An asparagine in a loop, offering both its side chain and its backbone to a partner, was the most distinctive residue of this site on a SnoaL-like polyketide cyclase from Chitinophagaceae. The site also included a hydrophobic patch rich in methionine and leucine, a strand and a mostly polar stretch of helix. All structures and binding effects here were computed, and none was measured.

Target sequence: MSLRAFIHDFYENAINGKAKTRALLEPFVADETLLEHVDSFEAGFPLYRVAIEDIVEEGNRIVLRARFHGTHTGNFNGIPASGRTVEVPFMMMYHIEDGKIVQHWLFADTMDLLTQMGMMKRPEAQAAV

Starting minibinder, 93 residues: SIYKANKIIQEFLAKKPDPKTVKKFFDDIFEFMKKDLGIDLTKEYEEAANQLPDDEKPDFITALITLYFAQNNNKEDSELLEEKIKELIKELQ

Co-folded model of the target and the binder:
Amino acid sequence: MSLRAFIHDFYENAINGKAKTRALLEPFVADETLLEHVDSFEAGFPLYRVAIEDIVEEGNRIVLRARFHGTHTGNFNGIPASGRTVEVPFMMMYHIEDGKIVQHWLFADTMDLLTQMGMMKRPEAQAAV
Amino acid sequence: SIYKANKIIQEFLAKKPDPKTVKKFFDDIFEFMKKDLGIDLTKEYEEAANQLPDDEKPDFITALITLYFAQNNNKEDSELLEEKIKELIKELQ
Repeated sequence: MSLRAFIHDFYENAINGKAKTRALLEPFVADETLLEHVDSFEAGFPLYRVAIEDIVEEGNRIVLRARFHGTHTGNFNGIPASGRTVEVPFMMMYHIEDGKIVQHWLFADTMDLLTQMGMMKRPEAQAAV
Repeated sequence: SIYKANKIIQEFLAKKPDPKTVKKFFDDIFEFMKKDLGIDLTKEYEEAANQLPDDEKPDFITALITLYFAQNNNKEDSELLEEKIKELIKELQ
């Protein structure tokens, strides 16, 4: 199975619109910190979805350009539910060994997420781009 | 992981410490991050803190720290931060 097929299967079968239980994640993920990350985001944004926008792969590594879609109806890392729907672009690198994710690196704009959740106002100047 | 540190902070805040204690707790955390880990989130905090009620600032600061460390995925820094948080809570009791 190609890394491209693996990542699509991961998001469609374990993440997108799913309860993200360990039984769903275990076939794809051996990285414990990634499991904790998914738990945290699912708690804050139940049944959240990720849209893959681009994939680059080399060897045992894959990089995603992606978009997070969720509604903040749970407690997210200490922030009480706001009811807001967020849409946040991010990039993620995965290292895959023996058919499972063993390490990840996330790149995202934290202030953008917090702004969309209502924790701060969006700077006006960014709208000009 | 940073998520364990996040739970420890939330448990501390759930005990409703007085505002002076909460301020000292976060001041000491930011001092540690800046001097010991080379991580300075002061601008992000100040920008948002001027917009938030005082009773929402602890939750914002907690989430900001958590998301920053989750993004960087540095296990050593996260473990050092977790141990520092435990130490600070013990000193404040």

The first mutant was Y68V, and predicted binding afterwards was about the same. Binder Tyr68, in helix 4, had only grazed target Thr110, so there was apparently little to lose when valine made no lasting contact. The starting design remained the baseline.

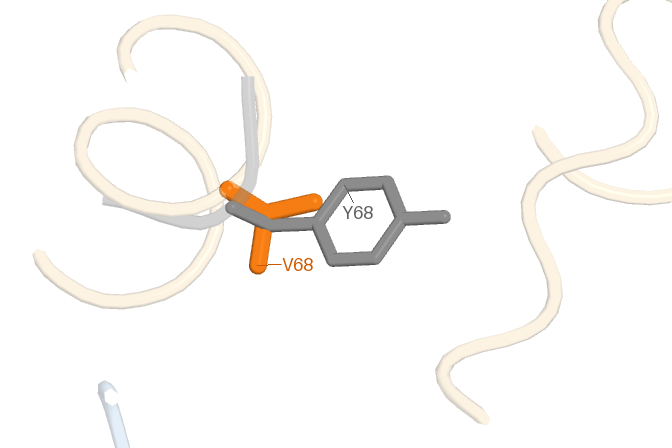
Y68V, with the old side chain gray and the new one orange; target residues, blue in close-ups, are too distant to appear. These views use one predicted model apiece and draw its polar contacts as dashes; only those that persist from model to model count as bonds in the text.

The modelled outcome of A48K, F60V and L67P for target engagement was a large loss. The original residues had covered target Met120, Leu114, Met119, Phe41, Phe76 and Thr110, and the mutant could not be placed reliably. Proline may have disrupted helix 4, although any of the three could have contributed.

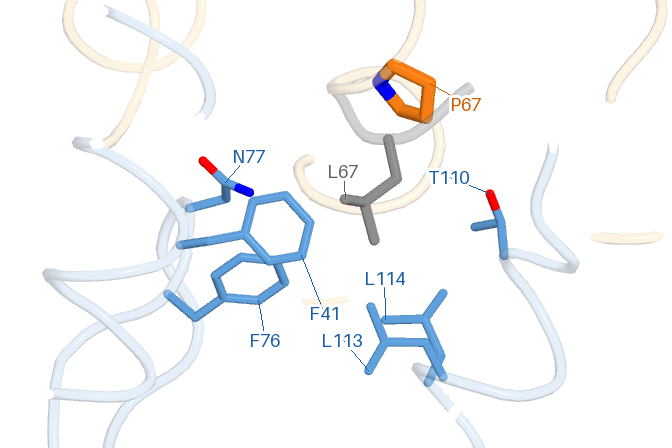
L67P laid onto the earlier pose, with target Phe41, Phe76, Thr110 and Leu114.

For K4I, N6Q and L67F, the predicted change in binding was a large decrease. Binder Ile4 made no steady contact, and Gln6 kept the hydrogen bond to the backbone of target Asn77. Binder Phe67 traded target Phe76 and Leu114 for Leu106, Ala108 and Leu113, suggesting that the ring fitted poorly where leucine had sat.

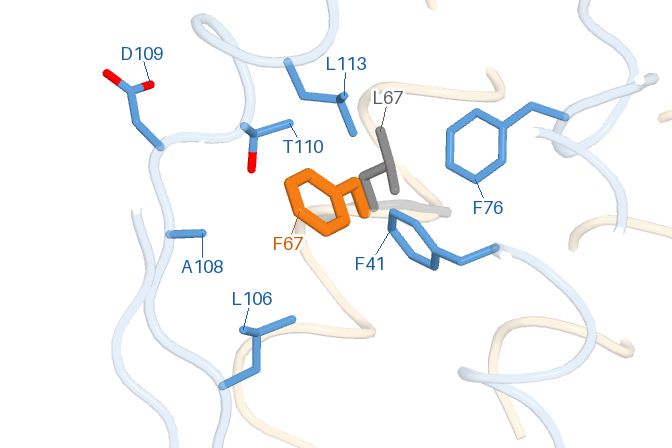
L67F among target Phe41, Phe76, Leu106, Ala108, Thr110 and Leu113.

Introduced into a binder loop, D18P left the expected affinity essentially conserved. Neither residue engaged the target, and the mutation was not kept.

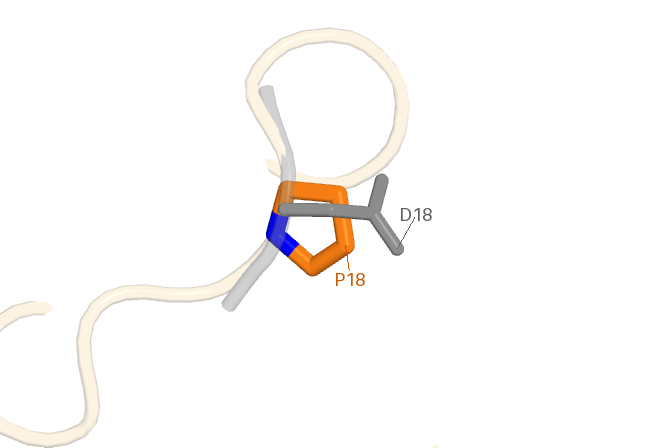
D18P, with no target residue near enough to draw.

In the D59G mutant, predicted recognition of the target was better. Binder Asp59, in helix 4, had rested against target Gly78, whereas glycine only brushed that loop. Binder Ala63 gained packing and a backbone-to-backbone hydrogen bond with target Asn77, and binder Gln10 bonded to target Asn75. Removing the side chain probably let the loop settle closer. This became the baseline.

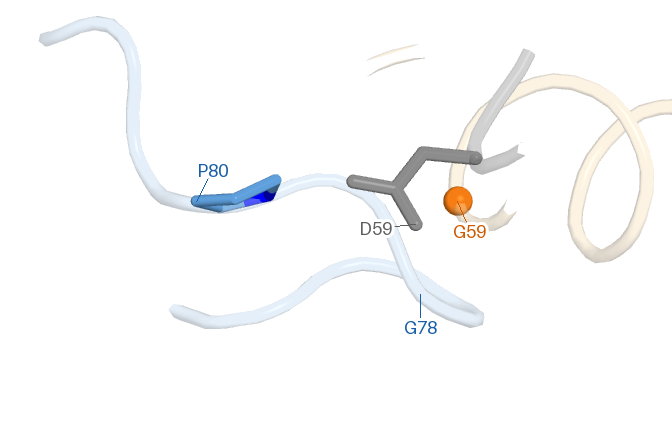
D59G beside target Gly78 and Pro80.

Relative to that baseline, Y3R, L64G and L67Q were predicted to strongly disfavor complex formation, and no dependable binding arrangement emerged. Binder Tyr3 had hydrogen-bonded to target His37, while binder Leu67 had occupied the hydrophobic patch. Losing the ring, putting an amide in that patch and loosening helix 4 with glycine were all plausible causes.

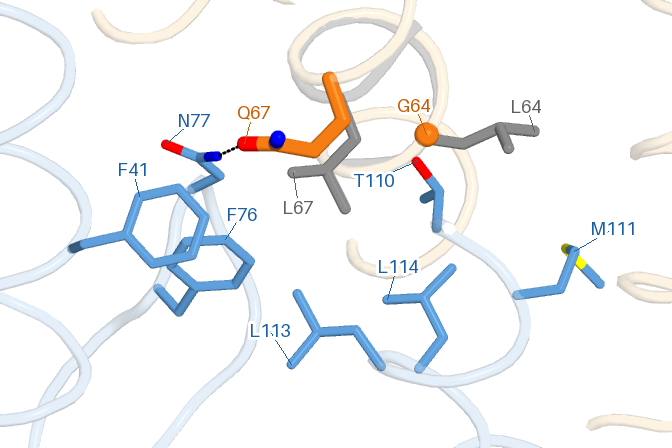
L67Q and L64G with target Phe41, Phe76, Met111 and Leu114.

Computed binding after N6Q alone was weaker. Binder Asn6, in helix 1, had bonded to the backbone of target Asn77. Glutamine still bonded to that residue, but binder Gln10 and Ala63 lost their hydrogen bonds to the loop, as though the extra methylene held it away.

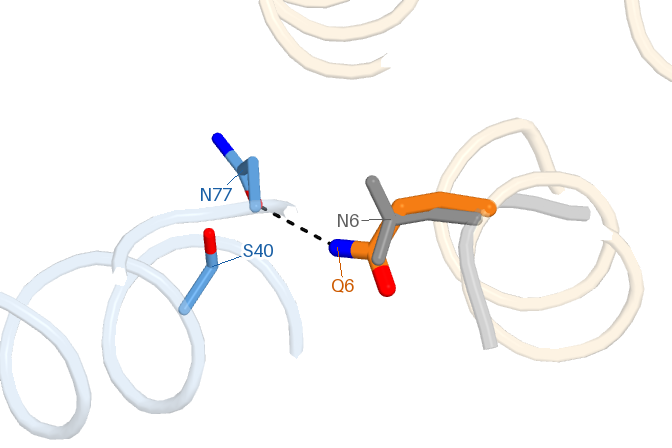
N6Q near target Ser40 and Asn77.

The predicted outcome of Y3D, Q10M and L52I was a large loss of engagement. Binder Asp3 gave up the bond to target His37 and put a negative charge beside target Glu36, a likely repulsion. Binder Met10 could not bond to target Asn75, binder Ile52 scarcely reached target Met119, and the hydrogen bonds to target Asn77 disappeared too.

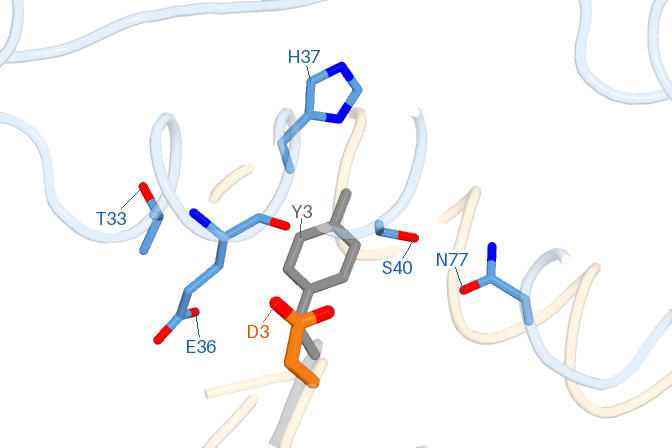
Y3D with target Thr33, Glu36, His37 and Ser40.

For K7R, E47L and Y68V, the computed change in binding was negligible. Binder Leu47, in helix 3, picked up target Met120 and Pro123, binder Arg7 skimmed target Glu36, and binder Val68 stayed out of contact. The added hydrophobic contact brought no evident net benefit, and the baseline stood.

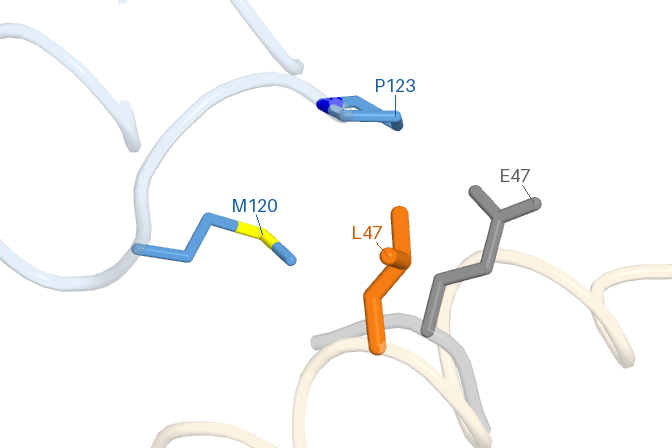
E47L beside target Met120 and Pro123.

Introduced alone, N6H severely compromised the predicted affinity. Histidine still lay against target Asn77 but made no hydrogen bond to it, and binder Gln10 and Ala63 again lost their bonds to the loop. Together with N6Q, this suggested that the position needed asparagine's short reach and amide geometry.

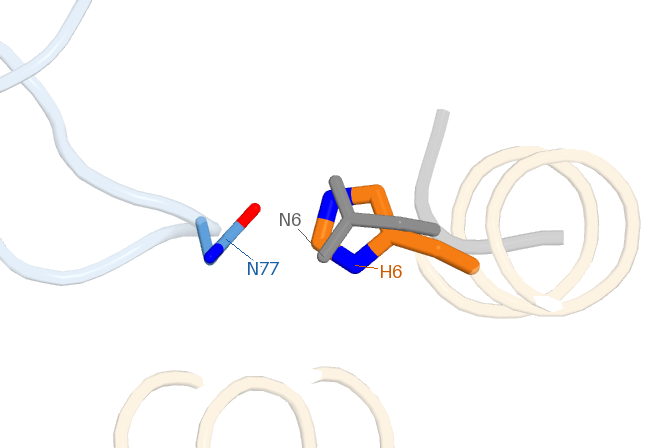
N6H next to target Asn77.

In the A49E, G59D and I85V mutant, modelled recognition was poorer. Binder positions 49 and 85 were off the interface. With aspartate back at 59, the hydrogen bonds to target Asn75 and Asn77 that had arrived with glycine vanished, making the reversion the likeliest cause.

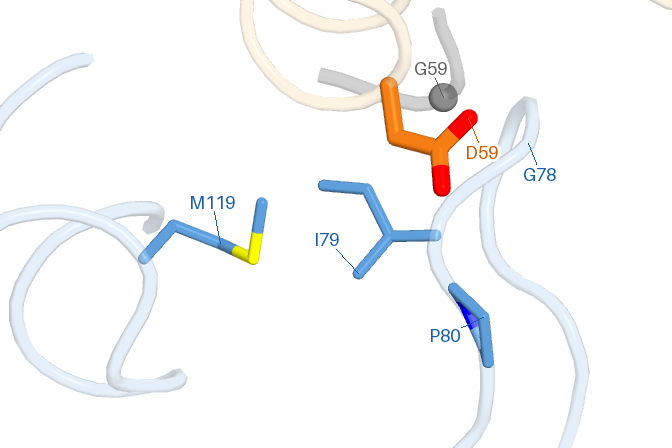
G59D with target Gly78, Ile79, Pro80 and Met119.

Relative to the baseline, Y68V, I85V and E91K were predicted to favor complex formation. None of these positions, in helices 4 and 5, held the target before or after. Elsewhere, binder Tyr45 gained packing against target Met111 and Met120, and binder Lys4 formed a salt bridge with target Glu36, while binder Leu67 lost target Phe41. The effect was presumably indirect, and no single mutation could be credited. All three joined D59G in the baseline.

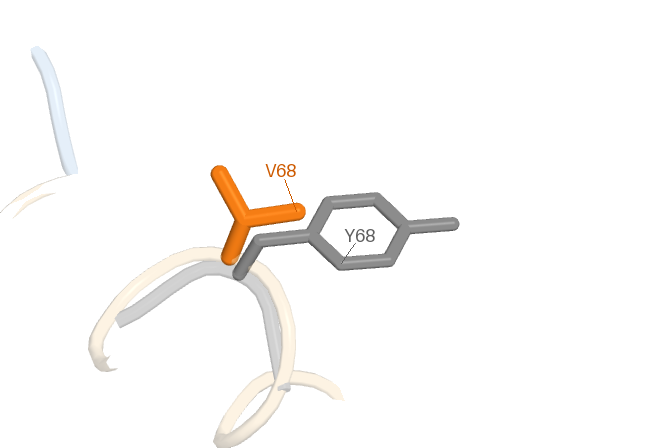
Y68V, with no target residue within drawing distance.

Binding after I8L was predicted to be weaker. Neither side chain at this helix 1 position contacted the target, yet binder Tyr3 lost target Thr33 and binder Tyr45 left both methionines. Direct contacts did not explain the result, though altered packing within the binder might.

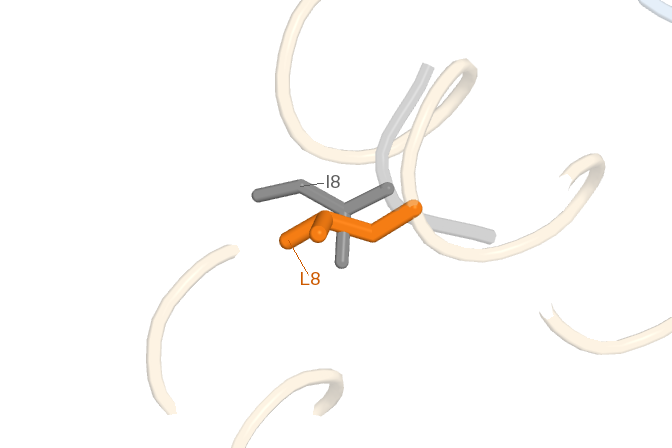
I8L, with no target residue close enough to show.

The computed outcome of Y3R, E44F and G59D for engagement was a large loss, with no trustworthy model of the complex. Binder Tyr3 had lain along target Thr33, Glu36, His37 and Ser40, and binder Glu44 against target Met111. The set removed that tyrosine and restored the aspartate by the target loop, so blame could not be apportioned.

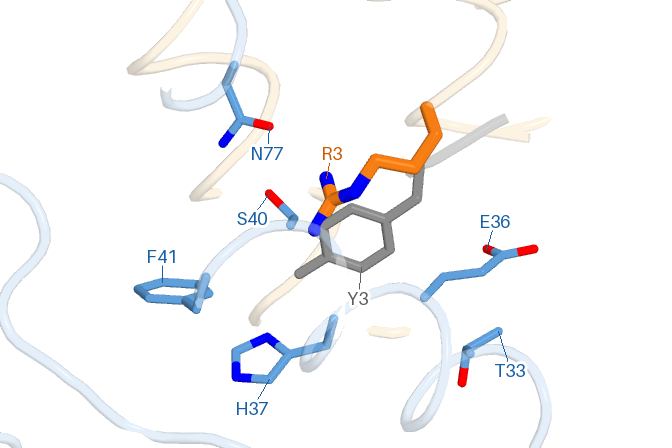
Y3R with target Thr33, Glu36, His37 and Ser40.

For D36E, F69L and N72Q, the expected change in binding was a decrease. Binder positions 36 and 69 made no steady contact. Binder Asn72, in a loop, had paired backbones with target Leu106 and leaned on target Phe107. Glutamine did neither, which may have loosened the hold on that strand.

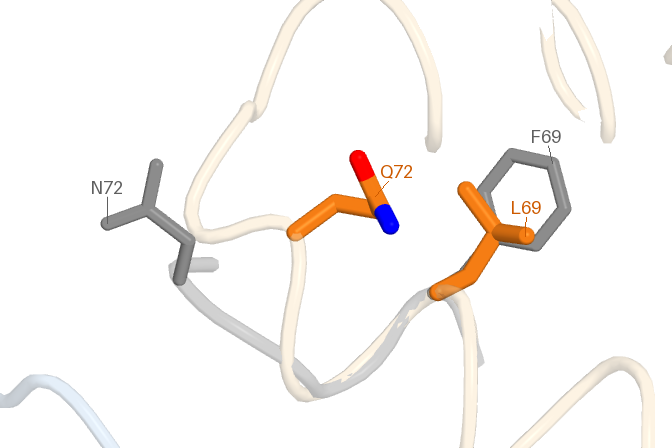
N72Q and F69L, with the old binder laid onto the new pose and no target residue near enough to draw.

Introduced together, F60K, Q71N and N73M compromised the modelled affinity. Binder Lys60 kept target Met119 but lost Leu114, and the shorter binder Asn71 kept the bond to the backbone of target Ala108 but missed Thr110. Binder Met73 touched target Thr33 instead of bonding to the His104 backbone. Any of these losses could have mattered.

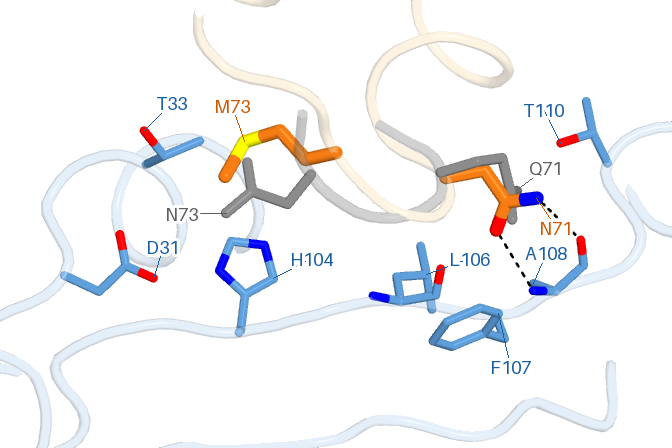
Q71N and N73M with target Thr33, His104, Ala108 and Thr110.

In the Q10I, E44F and A63G mutant, predicted recognition was poorer. Binder Phe44 added contact with target Leu114, but binder Ile10 could not hydrogen-bond to target Asn75. Binder Gly63 kept its backbone bond while losing alanine's packing against target Asn77 and Ile79. A weaker grip on the loop perhaps outweighed any gain.

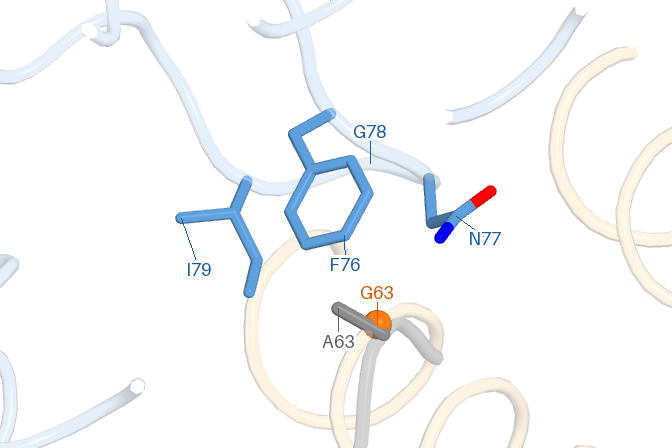
A63G beside target Phe76, Asn77, Gly78 and Ile79.

Relative to the baseline, I29L seemed to leave computed complex formation unaffected. This helix 2 position was off the interface with either side chain, and the mutation was not carried forward.

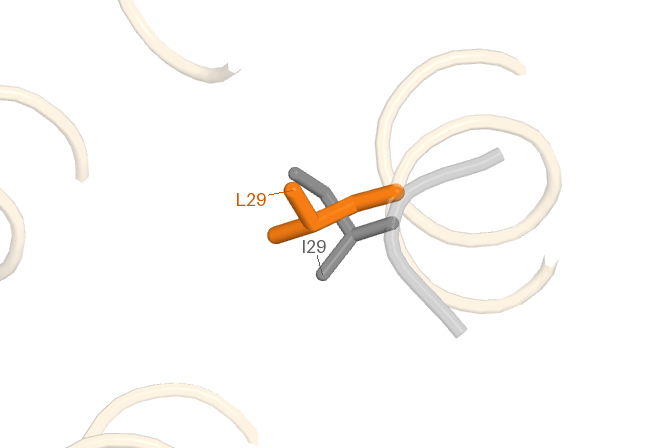
I29L, with no target residue in range.

Predicted binding after F60N was weaker. Binder Phe60, in helix 4, had spanned target Leu114 and Met119, whereas asparagine reached only the methionine. Binder Tyr45 and Ala48 also lost their methionine contacts, as in the mutant containing F60K. A large nonpolar side chain here probably supported packing across the patch.

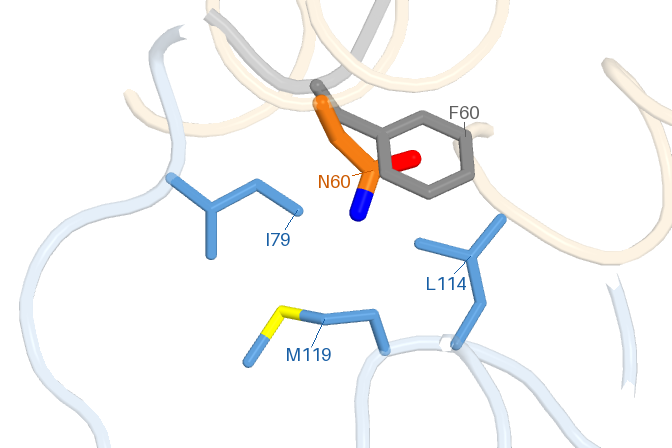
F60N with target Ile79, Leu114 and Met119.

The best design overall carried D59G, Y68V, I85V and E91K. It was predicted to bind far better than the start, with a confidently modelled interface.

Final sequence: SIYKANKIIQEFLAKKPDPKTVKKFFDDIFEFMKKDLGIDLTKEYEEAANQLPDDEKPGFITALITLVFAQNNNKEDSELLEEKVKELIKKLQ

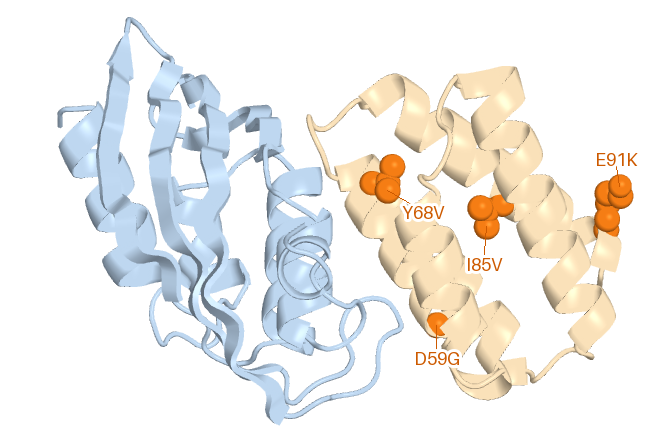
The final complex, with the target pale blue, the binder pale orange and side chains that differ from the start as orange spheres.

The predictions favored a close fit to the target loop around Asn77, using binder Asn6 and Gln10 for hydrogen bonds, Ala63 for compact packing and Gly59 for clearance. On the hydrophobic patch they favored binder Leu67 and the aromatic Phe60, flanked by Tyr45, Ala48 and Leu52. Binder Tyr3 and Lys4 supplied a hydrogen-bonding ring and a positive charge by target His37 and Glu36, while binder Gln71, Asn72 and Asn73 bonded along the target backbone from His104 to Ala108.

Single mutations argued most clearly against larger residues at binder position 6, aspartate at 59, a small polar residue at 60 and leucine at 8, even though that last position lay off the interface. With less certainty, since the evidence came from combined mutations, the predictions also disfavored charge at position 3, nonpolar residues at 10, proline, glutamine or phenylalanine at 67, and changes to the amides at 71 to 73.